Q: What chemical problem does this site pose for a binder?

A: The target is a cupin type-2 domain-containing protein from Pseudomonadota, possibly just one domain of it. The site is mostly β-strand, with greasy side chains lying among polar and charged ones. A binder has to cover the greasy surface without leaving polar groups buried and unpaired.

Q: The target sequence is: MPGPGETSLAIYDFPPDTVMQNPTDVGQMIEELGGALPGLFECFEPDHPGMHTTPTIDYGILLQGELWLELDNGEQKLIRPGEIVIQRGTRHAWRNKSDQIARALFVMIGMKRD

The starting minibinder, 87 residues long, is: GETYELPKSSAKSPEELRKLRKKLRELMEELQEAESDEERFKIIAKIFIVVMKIFGLKKLPVIEEEPFDTKEFIKAMKEAKEEFESQ

Computed backbone of the complex, before any changes:
């Protein structure tokens, strides 16, 4: 995870949720996240796959496909290409309910604790 | 078939794409060096404009999960776009 004021920029490819329901694919994704962004794995909830909270400000833009943003209250919002999502340390999950790969770019900035 | 599924950025020449990618790398370096959230905010807006140009995307409504400076980010993106167009 980026420390306070540090930044991380990455493009993520989200396969359809039906592909990600296999335990092997979930485990592989978790290993990739843990290796690519130290500390991210610990932010994911073991009892709610995909749900996570990071101590970061996240600036996201969808580049291709579609994603649903699942929020803490269970509300889901459809995100289309070119749409921007800004989140400040919120509990959320990304869901790909389509049959195509979704691609998004995220810039994450570590929050100061004080 | 061939490449008809390419991002809309495929309408740009290879040289234009190289310049945009170079600009993106420069902005990423600026972002790493920024020392305030205000600076980061503006640099991220510029990054998003460059990325939209690379992928041929038109700006769409900002979706915010919690109250945030959405109006300010849209303003920053507009300023970044004007800056690029004035060059």
């Amino acid at each position: 995870m980026p420390g306070p004021g540090e930044t991380s920029l990455a493009i993520y490819d989200f396969p359809p949720d039906t592909v990600m329901q296999n335990p092997t694919d979930v485990g592989q994704m978790i290993e990739e996240l843990g290796g690519a962004l130290p500390g991210l794995f610990e932010c994911f909830e073991p009892d709610h796959p995909g749900m996570h909270t990071t101590p970061t400000i996240d600036y996201g833009i969808l580049l291709q496909g579609e994603l649903w943003l699942e929020l803490d209250n269970g509300e889901q919002k459809l995100i289309r290409p070119g749409e921007i999502v800004i989140q400040r340390g919120t509990r959320h999950a990304w869901r790909n309910k389509s049959d195509q790969i979704a691609r998004a770019l995220f810039v994450m900035i570590g929050m100061k604790r004080d | 078939g061939e490449t008809y599924e390419l991002p809309k950025s495929s309408a740009k020449s290879p040289e234009e794409l190289r310049k945009l990618r170079k600009k993106l790398r420069e902005l990423m370096e600026e972002l790493q060096e920024a020392e305030s959230d205000e600076e980061r905010f503006k640099i991220i807006a510029k990054i998003f404009i460059v990325v939209m140009k690379i992928f041929g995307l038109k700006k769409l409504p900002v979706i915010e999960e919690e109250p945030f400076d959405t109006k300010e980010f849209i303003k920053a993106m507009k300023e970044a776009k004007e800056e690029f167009e004035s060059q």

How do they meet?

A: The binder's first two helices lie against the target's strands, a short binder strand pairs with the backbone of target Ile84 and Ile86, and a third helix covers those side chains. All structures and binding effects here are computed, and however reasonable they look, none is measured. Each round is compared with the parent sequence, the best design up to that point.

Q: What happens in the first round, with L31S/E65F?

A: The variant is predicted to bind more weakly and is dropped. Binder Ser31 still touches target Thr7, as leucine does, but binder Gln32 loses its hydrogen bond to that side chain. In the binder's loop, Phe65 leaves glutamate's neighbours, target Gln87 and Thr90, for Leu69, Lys77 and Val85. Giving up polar partners may be costly, though either substitution could be responsible.

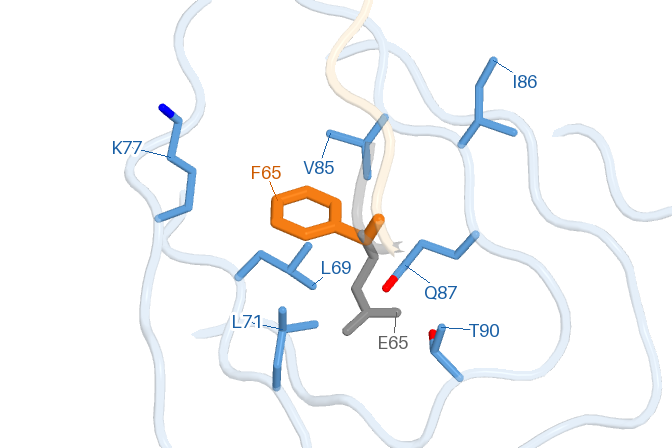
Binder E65F, with the old side chain gray, the new one orange and target residues blue, including Lys77, Val85, Gln87 and Thr90. Throughout, dashed lines are the polar contacts of just the one model drawn; some don't hold up in repeat predictions, and the text doesn't count them.

Q: And K58F/E65K?

A: That is a predicted loss, so the parent sequence stays. Binder Lys58 only grazes target Gly82, and phenylalanine finds no lasting partner. Lys65 gives up glutamate's packing and its backbone hydrogen bond to target Ile86, merely brushing Lys77. The binder shifts and its strand loosens, perhaps because a long, positive side chain fits poorly here.

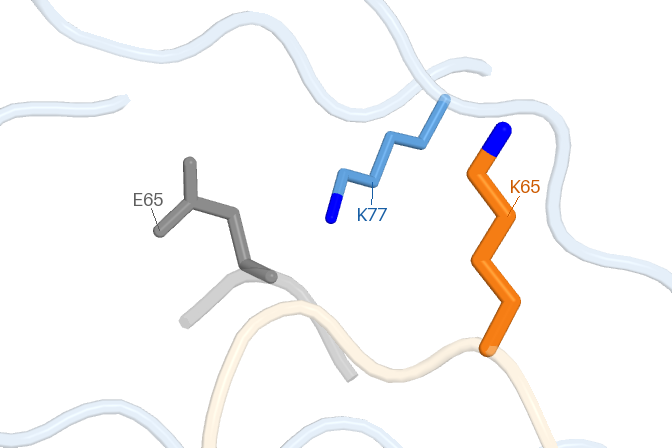
Binder E65K near target Lys77, with the old binder overlaid on the new pose.

Q: What does F68Y do?

A: Predicted binding is about the same, and it is not adopted. In the binder's third helix, Phe68 rests on target Tyr59, Ile86 and Arg88, whereas Tyr68 makes no stable contact. Binder Ile63 also loses its backbone bond to target Ile86. The contacts don't explain why this costs so little.

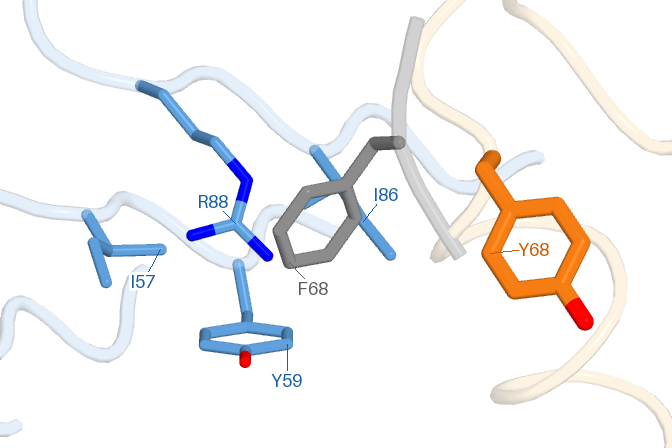
Binder F68Y with target Tyr59, Ile86 and Arg88.

Q: How about E2H?

A: The modelled interaction hardly changes, so glutamate stays. Near the binder's N-terminus, Glu2 has no regular partner, and histidine only skims target Thr7, Ser8 and Leu9.

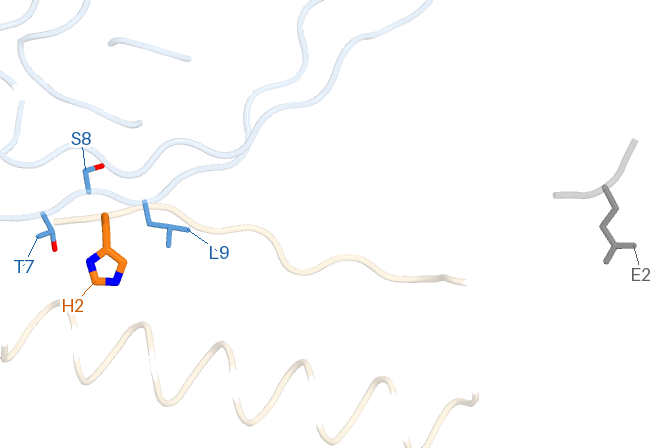
Binder E2H near target Thr7, Ser8 and Leu9, with the old binder overlaid on the new pose.

Q: What comes of V62I/E66P?

A: There is no clear predicted change, and neither is kept. On the binder's strand, Ile62 covers target Ile84 and Ile86 just as valine does, so the extra carbon seems to add little. In the following loop, Pro66 trades glutamate's packing on target Thr90 for a light touch on Arg88 and Thr90.

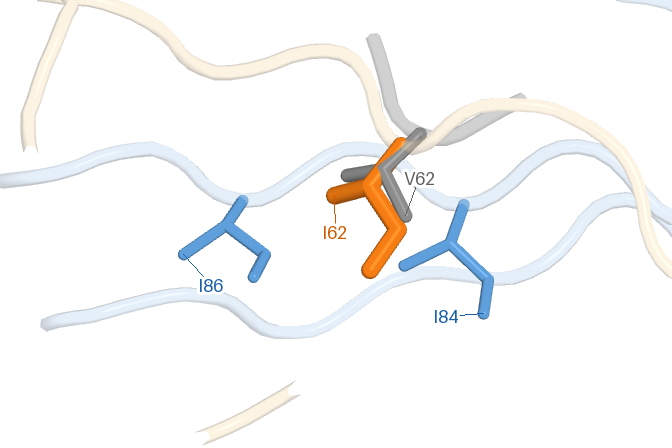
Binder V62I with target Ile84 and Ile86.

Q: And F48Q/P61F/V62S?

A: This variant is predicted to bind far more weakly and is discarded. It has no reliable pose, so only the old contacts can guide us. Binder Phe48, in the second helix, lies across target Tyr59, Gly60, Ile61 and Ile84. Binder Val62 covers target Ile84 and Ile86, while Pro61 is marginal. Putting polar glutamine and serine on that greasy surface is the likely trouble, though no substitution is isolated.

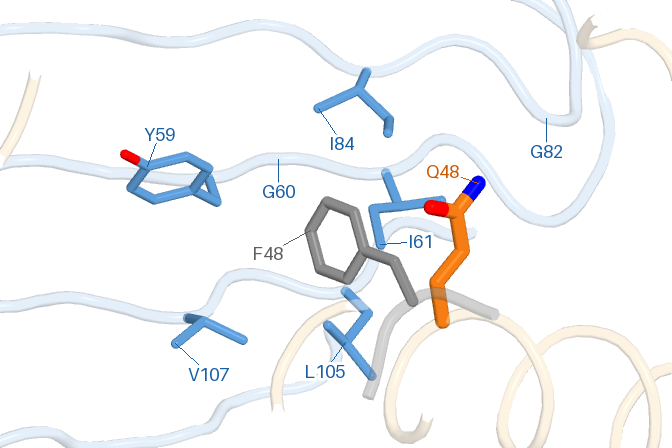
Binder F48Q with target Tyr59, Gly60, Ile61 and Ile84.

Q: What about E5L/E64A/F68Y?

A: The modelled interaction gets stronger, and this becomes the parent sequence. Binder Tyr68 now keeps phenylalanine's packing on target Tyr59, Ile86 and Arg88 and adds a hydrogen bond to Tyr59. Binder Leu5 grazes target Ile11, where glutamate has no partner. Ala64, on the binder's strand, still brushes target Ile86 but no longer Lys77. Since F68Y alone is neutral, the gain appears to need one or both companions, which also remove negative charge.

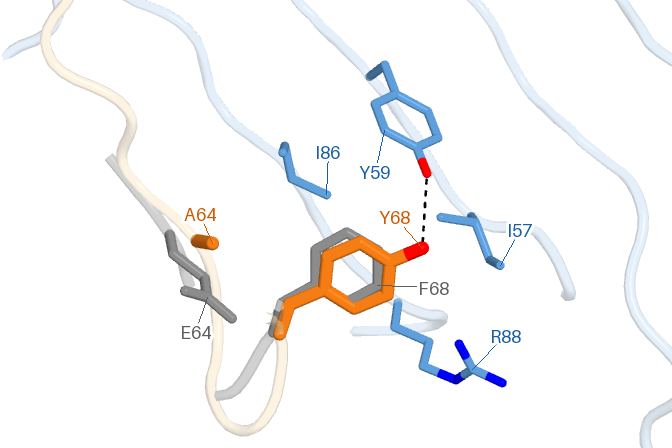
Binder F68Y and E64A with target Tyr59, Ile86 and Arg88.

Q: What is the effect of E2T?

A: Predicted binding stays level, and the substitution is left behind. Binder Thr2 just reaches target Leu9, where glutamate holds nothing. Like histidine, it seems too peripheral to matter.

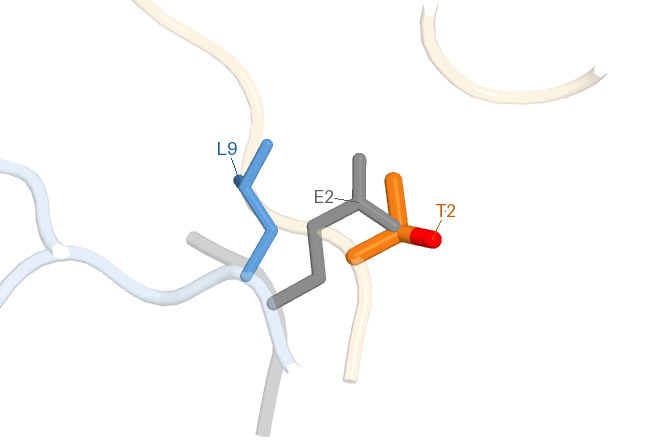
Binder E2T near target Leu9.

Q: And E2L/R40K/F41Y?

A: These give neither a predicted gain nor a loss, so the parent sequence stands. Binder Leu2 stays unengaged. In the second helix, Lys40 preserves arginine's hydrogen bond to the backbone of target Gly5 and its packing on Ile109, while Tyr41 sits on target Tyr59 as phenylalanine does. Similar chemistry appears to do the same job.

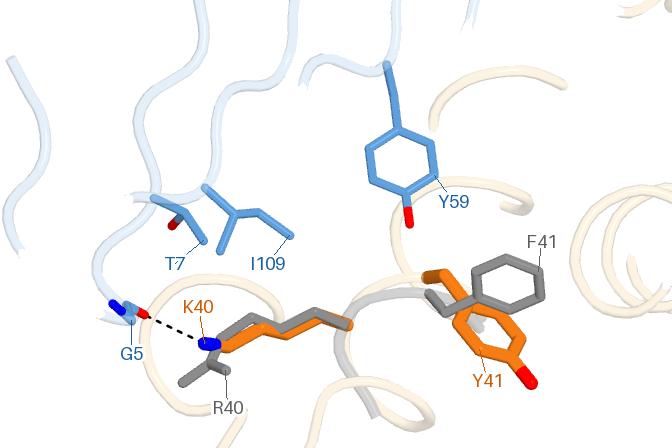
Binder R40K and F41Y with target Gly5, Thr7, Tyr59 and Ile109.

Q: How does L5I/V51Q/F73L fare?

A: It brings a large predicted loss and is rejected, with no dependable pose to inspect. In the parent sequence, binder Leu5 lightly touches target Ile11, and Val51, in the second helix, grazes target Leu63 and Leu105. Binder Phe73, in the third helix, spans target Tyr59, Ile84 and Ile86. Shrinking that ring may leave a gap, and glutamine may be stranded among leucines, but the effects can't be separated.

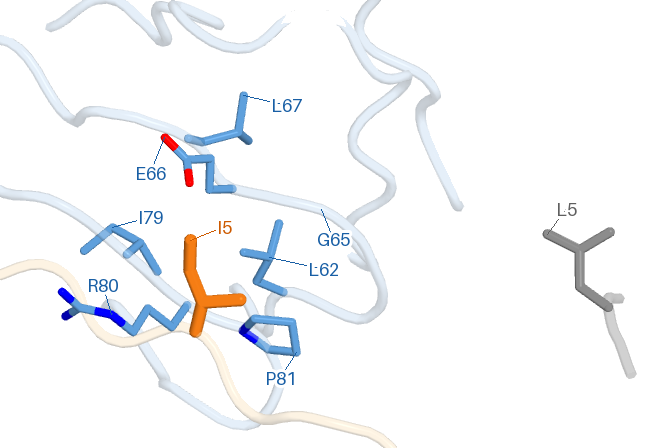
Binder L5I, overlaid on the earlier pose, with target Leu62, Leu67, Ile79 and Pro81.

Q: What about L31V/V62Y/F73I?

A: The modelled interaction gets much weaker, no convincing pose emerges, and the variant is dropped. The original binder residues all pack against the target: Leu31 on Thr7, Val62 on Ile84 and Ile86, and Phe73 on those isoleucines and Tyr59. Tyrosine may crowd valine's space, while the two smaller, β-branched replacements may fit their helices poorly.

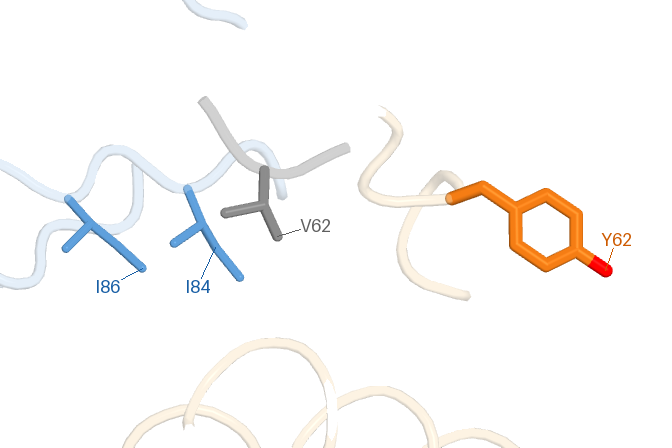
Binder V62Y, overlaid on the earlier pose, with target Ile84 and Ile86.

Q: And I44V/E65D?

A: This pair is predicted to bind more tightly, and both carry forward. Binder Asp65 keeps glutamate's backbone bond to target Ile86, packs against Gln87, and adds hydrogen bonds to Thr90 and the backbone of Arg88. The shorter side chain plausibly sets its carboxylate just where those donors are, something neither phenylalanine nor lysine can offer. In the second helix, Val44 keeps isoleucine's contact with target Tyr59 but loses Val107 and Ile109. Aspartate therefore looks the likelier contributor, though it is not tested alone.

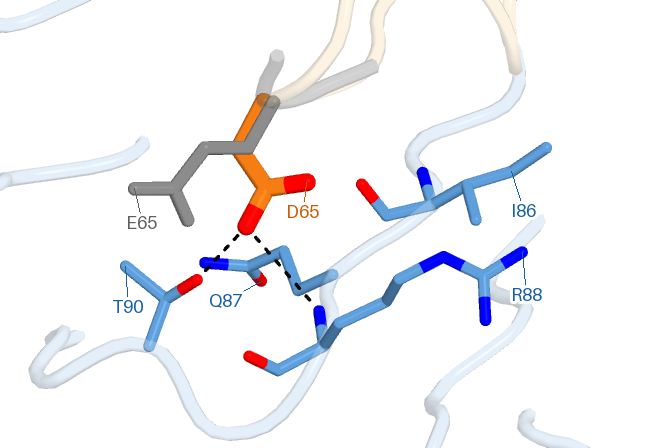
Binder E65D with target Ile86, Gln87, Arg88 and Thr90.

Q: What follows from V44W/I63T/D69V?

A: Predicted binding is far weaker, without a trustworthy pose, and none is kept. Tryptophan may be too bulky where binder Val44 meets target Tyr59. Valine cannot reproduce the salt bridge from binder Asp69 to target Arg88. Binder Ile63 pairs with target Ile84 and Ile86 through its backbone, which threonine could also do, so any harm there is harder to explain.

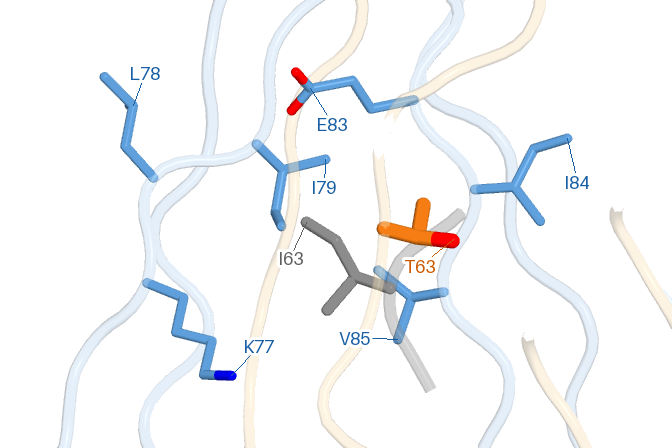
Binder I63T, overlaid on the earlier pose, with target Ile79, Glu83, Ile84 and Val85.

Q: What does Y4V do?

A: The modelled interaction is essentially unchanged, so tyrosine remains. Binder Tyr4, in the N-terminal loop, only brushes target Gln64, and valine makes no lasting contact. There is apparently little to lose.

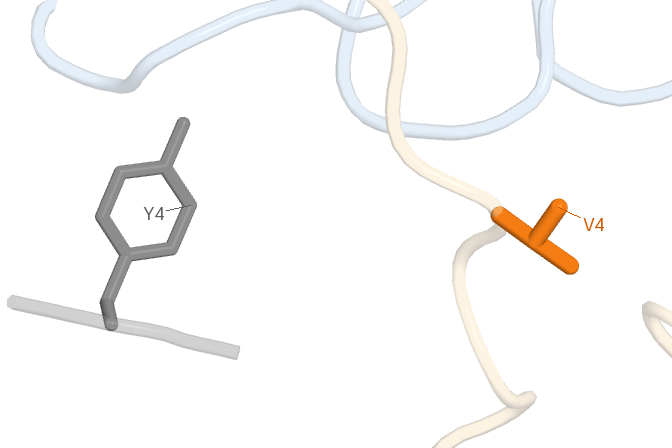
Binder Y4V, with the old binder overlaid on the new pose and no target residue near enough to draw.

Q: And L6I/L57H?

A: The result is a large predicted loss with no credible pose, and the parent sequence is retained. Binder Leu6 has no regular target contact. Leu57, in the loop after the second helix, nestles against target Ile61, Leu63, Pro81 and Gly82. A polar histidine probably suits that greasy patch badly, though an effect of Ile6 on the binder's fold can't be excluded.

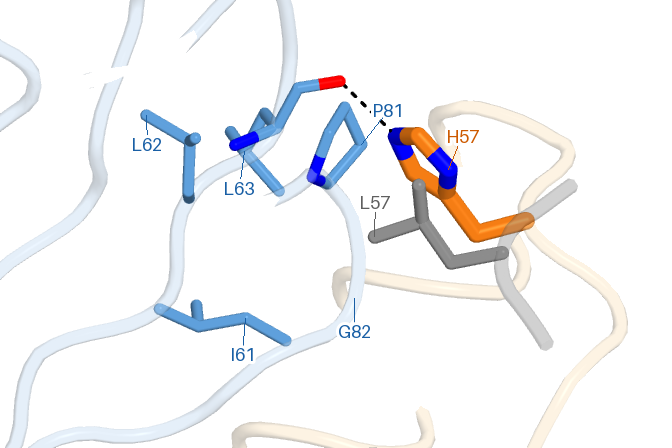
Binder L57H with target Ile61, Leu63, Pro81 and Gly82.

Q: How about V44I/I63L/F73V?

A: This variant is predicted to bind much more weakly and is set aside. Binder Ile44 regains target Val107 and Ile109, but Val73 lacks phenylalanine's contact with Ile84. The binder shifts and its strand slips: Leu63 packs on target Ile84 and Ile86 instead of pairing with their backbone, and binder Val62 and Ala64 bond to Ile84 instead. Earlier parent sequences tolerate Ile44, so suspicion falls on the other two substitutions.

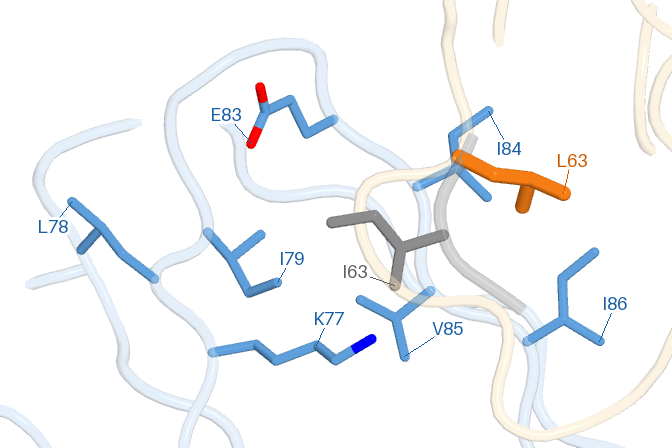
Binder I63L with target Glu83, Ile84, Val85 and Ile86.

Q: And P61R?

A: It gives a predicted gain and is adopted. On the binder's strand, Pro61 only grazes target Glu83 and Ile84. Arginine forms a salt bridge with Glu83 and hydrogen-bonds to the backbone of target Leu78. It also makes a backbone bond with Ile84, plausibly helped by having the amide hydrogen that proline lacks. These additions seem to outweigh the nearby positive charge of target Arg80 and the loss of binder Arg40's bond to target Gly5.

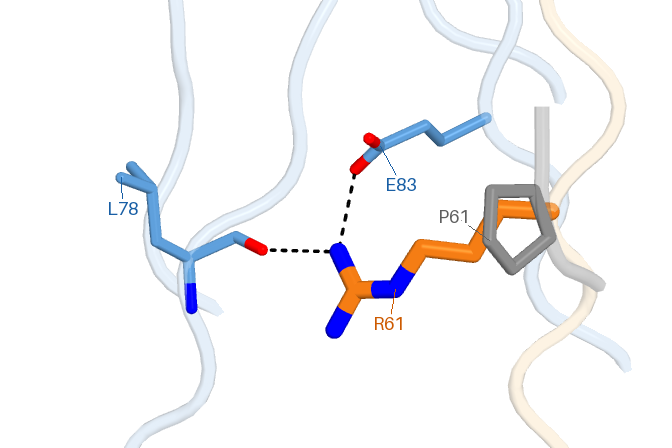
Binder P61R with target Leu78 and Glu83.

Q: Which design is best overall?

A: The one carrying E5L/I44V/P61R/E64A/E65D/F68Y, which is predicted to bind far more tightly than the start and has a confidently modelled interface. Tyr68 is no longer among its steady contacts, so that residue's lasting contribution is uncertain.

Its sequence is: GETYLLPKSSAKSPEELRKLRKKLRELMEELQEAESDEERFKIVAKIFIVVMKIFGLKKLRVIADEPYDTKEFIKAMKEAKEEFESQ

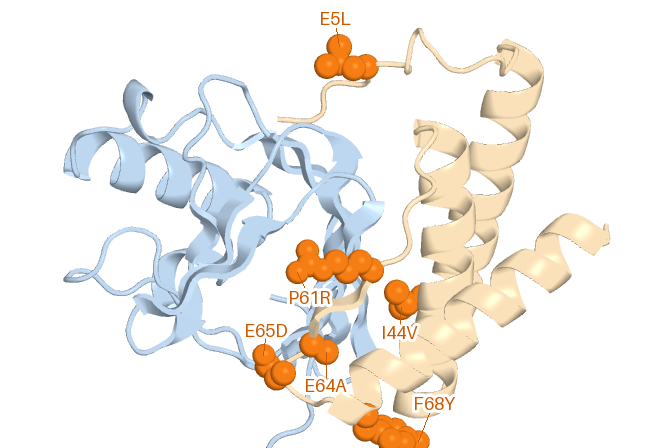
The whole final complex, with the target pale blue, the binder pale orange and side chains that differ from the start as orange spheres.

Q: So what does this target want from a binder?

A: The predictions favor a hydrophobic core with well-placed polar groups around it. Binder Phe48 and Phe73 supply large rings over target Tyr59 and Ile84, and Leu57 covers the patch around target Leu63 and Pro81. Binder positions 44 and 62 suit valine or isoleucine, while Ile63 holds the strand pairing with target Ile84 and Ile86.

At the rim, they favor arginine at binder position 61 facing target Glu83, aspartate at 65 beside target Thr90, and Asp69 opposite target Arg88. Binder positions 2 and 4 seem to offer little, and 40 and 41 accept similar side chains.

The predictions argue against polar residues in the core, smaller side chains at binder position 73, bulky rings at 44 or 62, lysine or phenylalanine at 65, and anything that displaces the strand. Those warnings come from combined substitutions, so each is less certain than the predicted benefit of Arg61.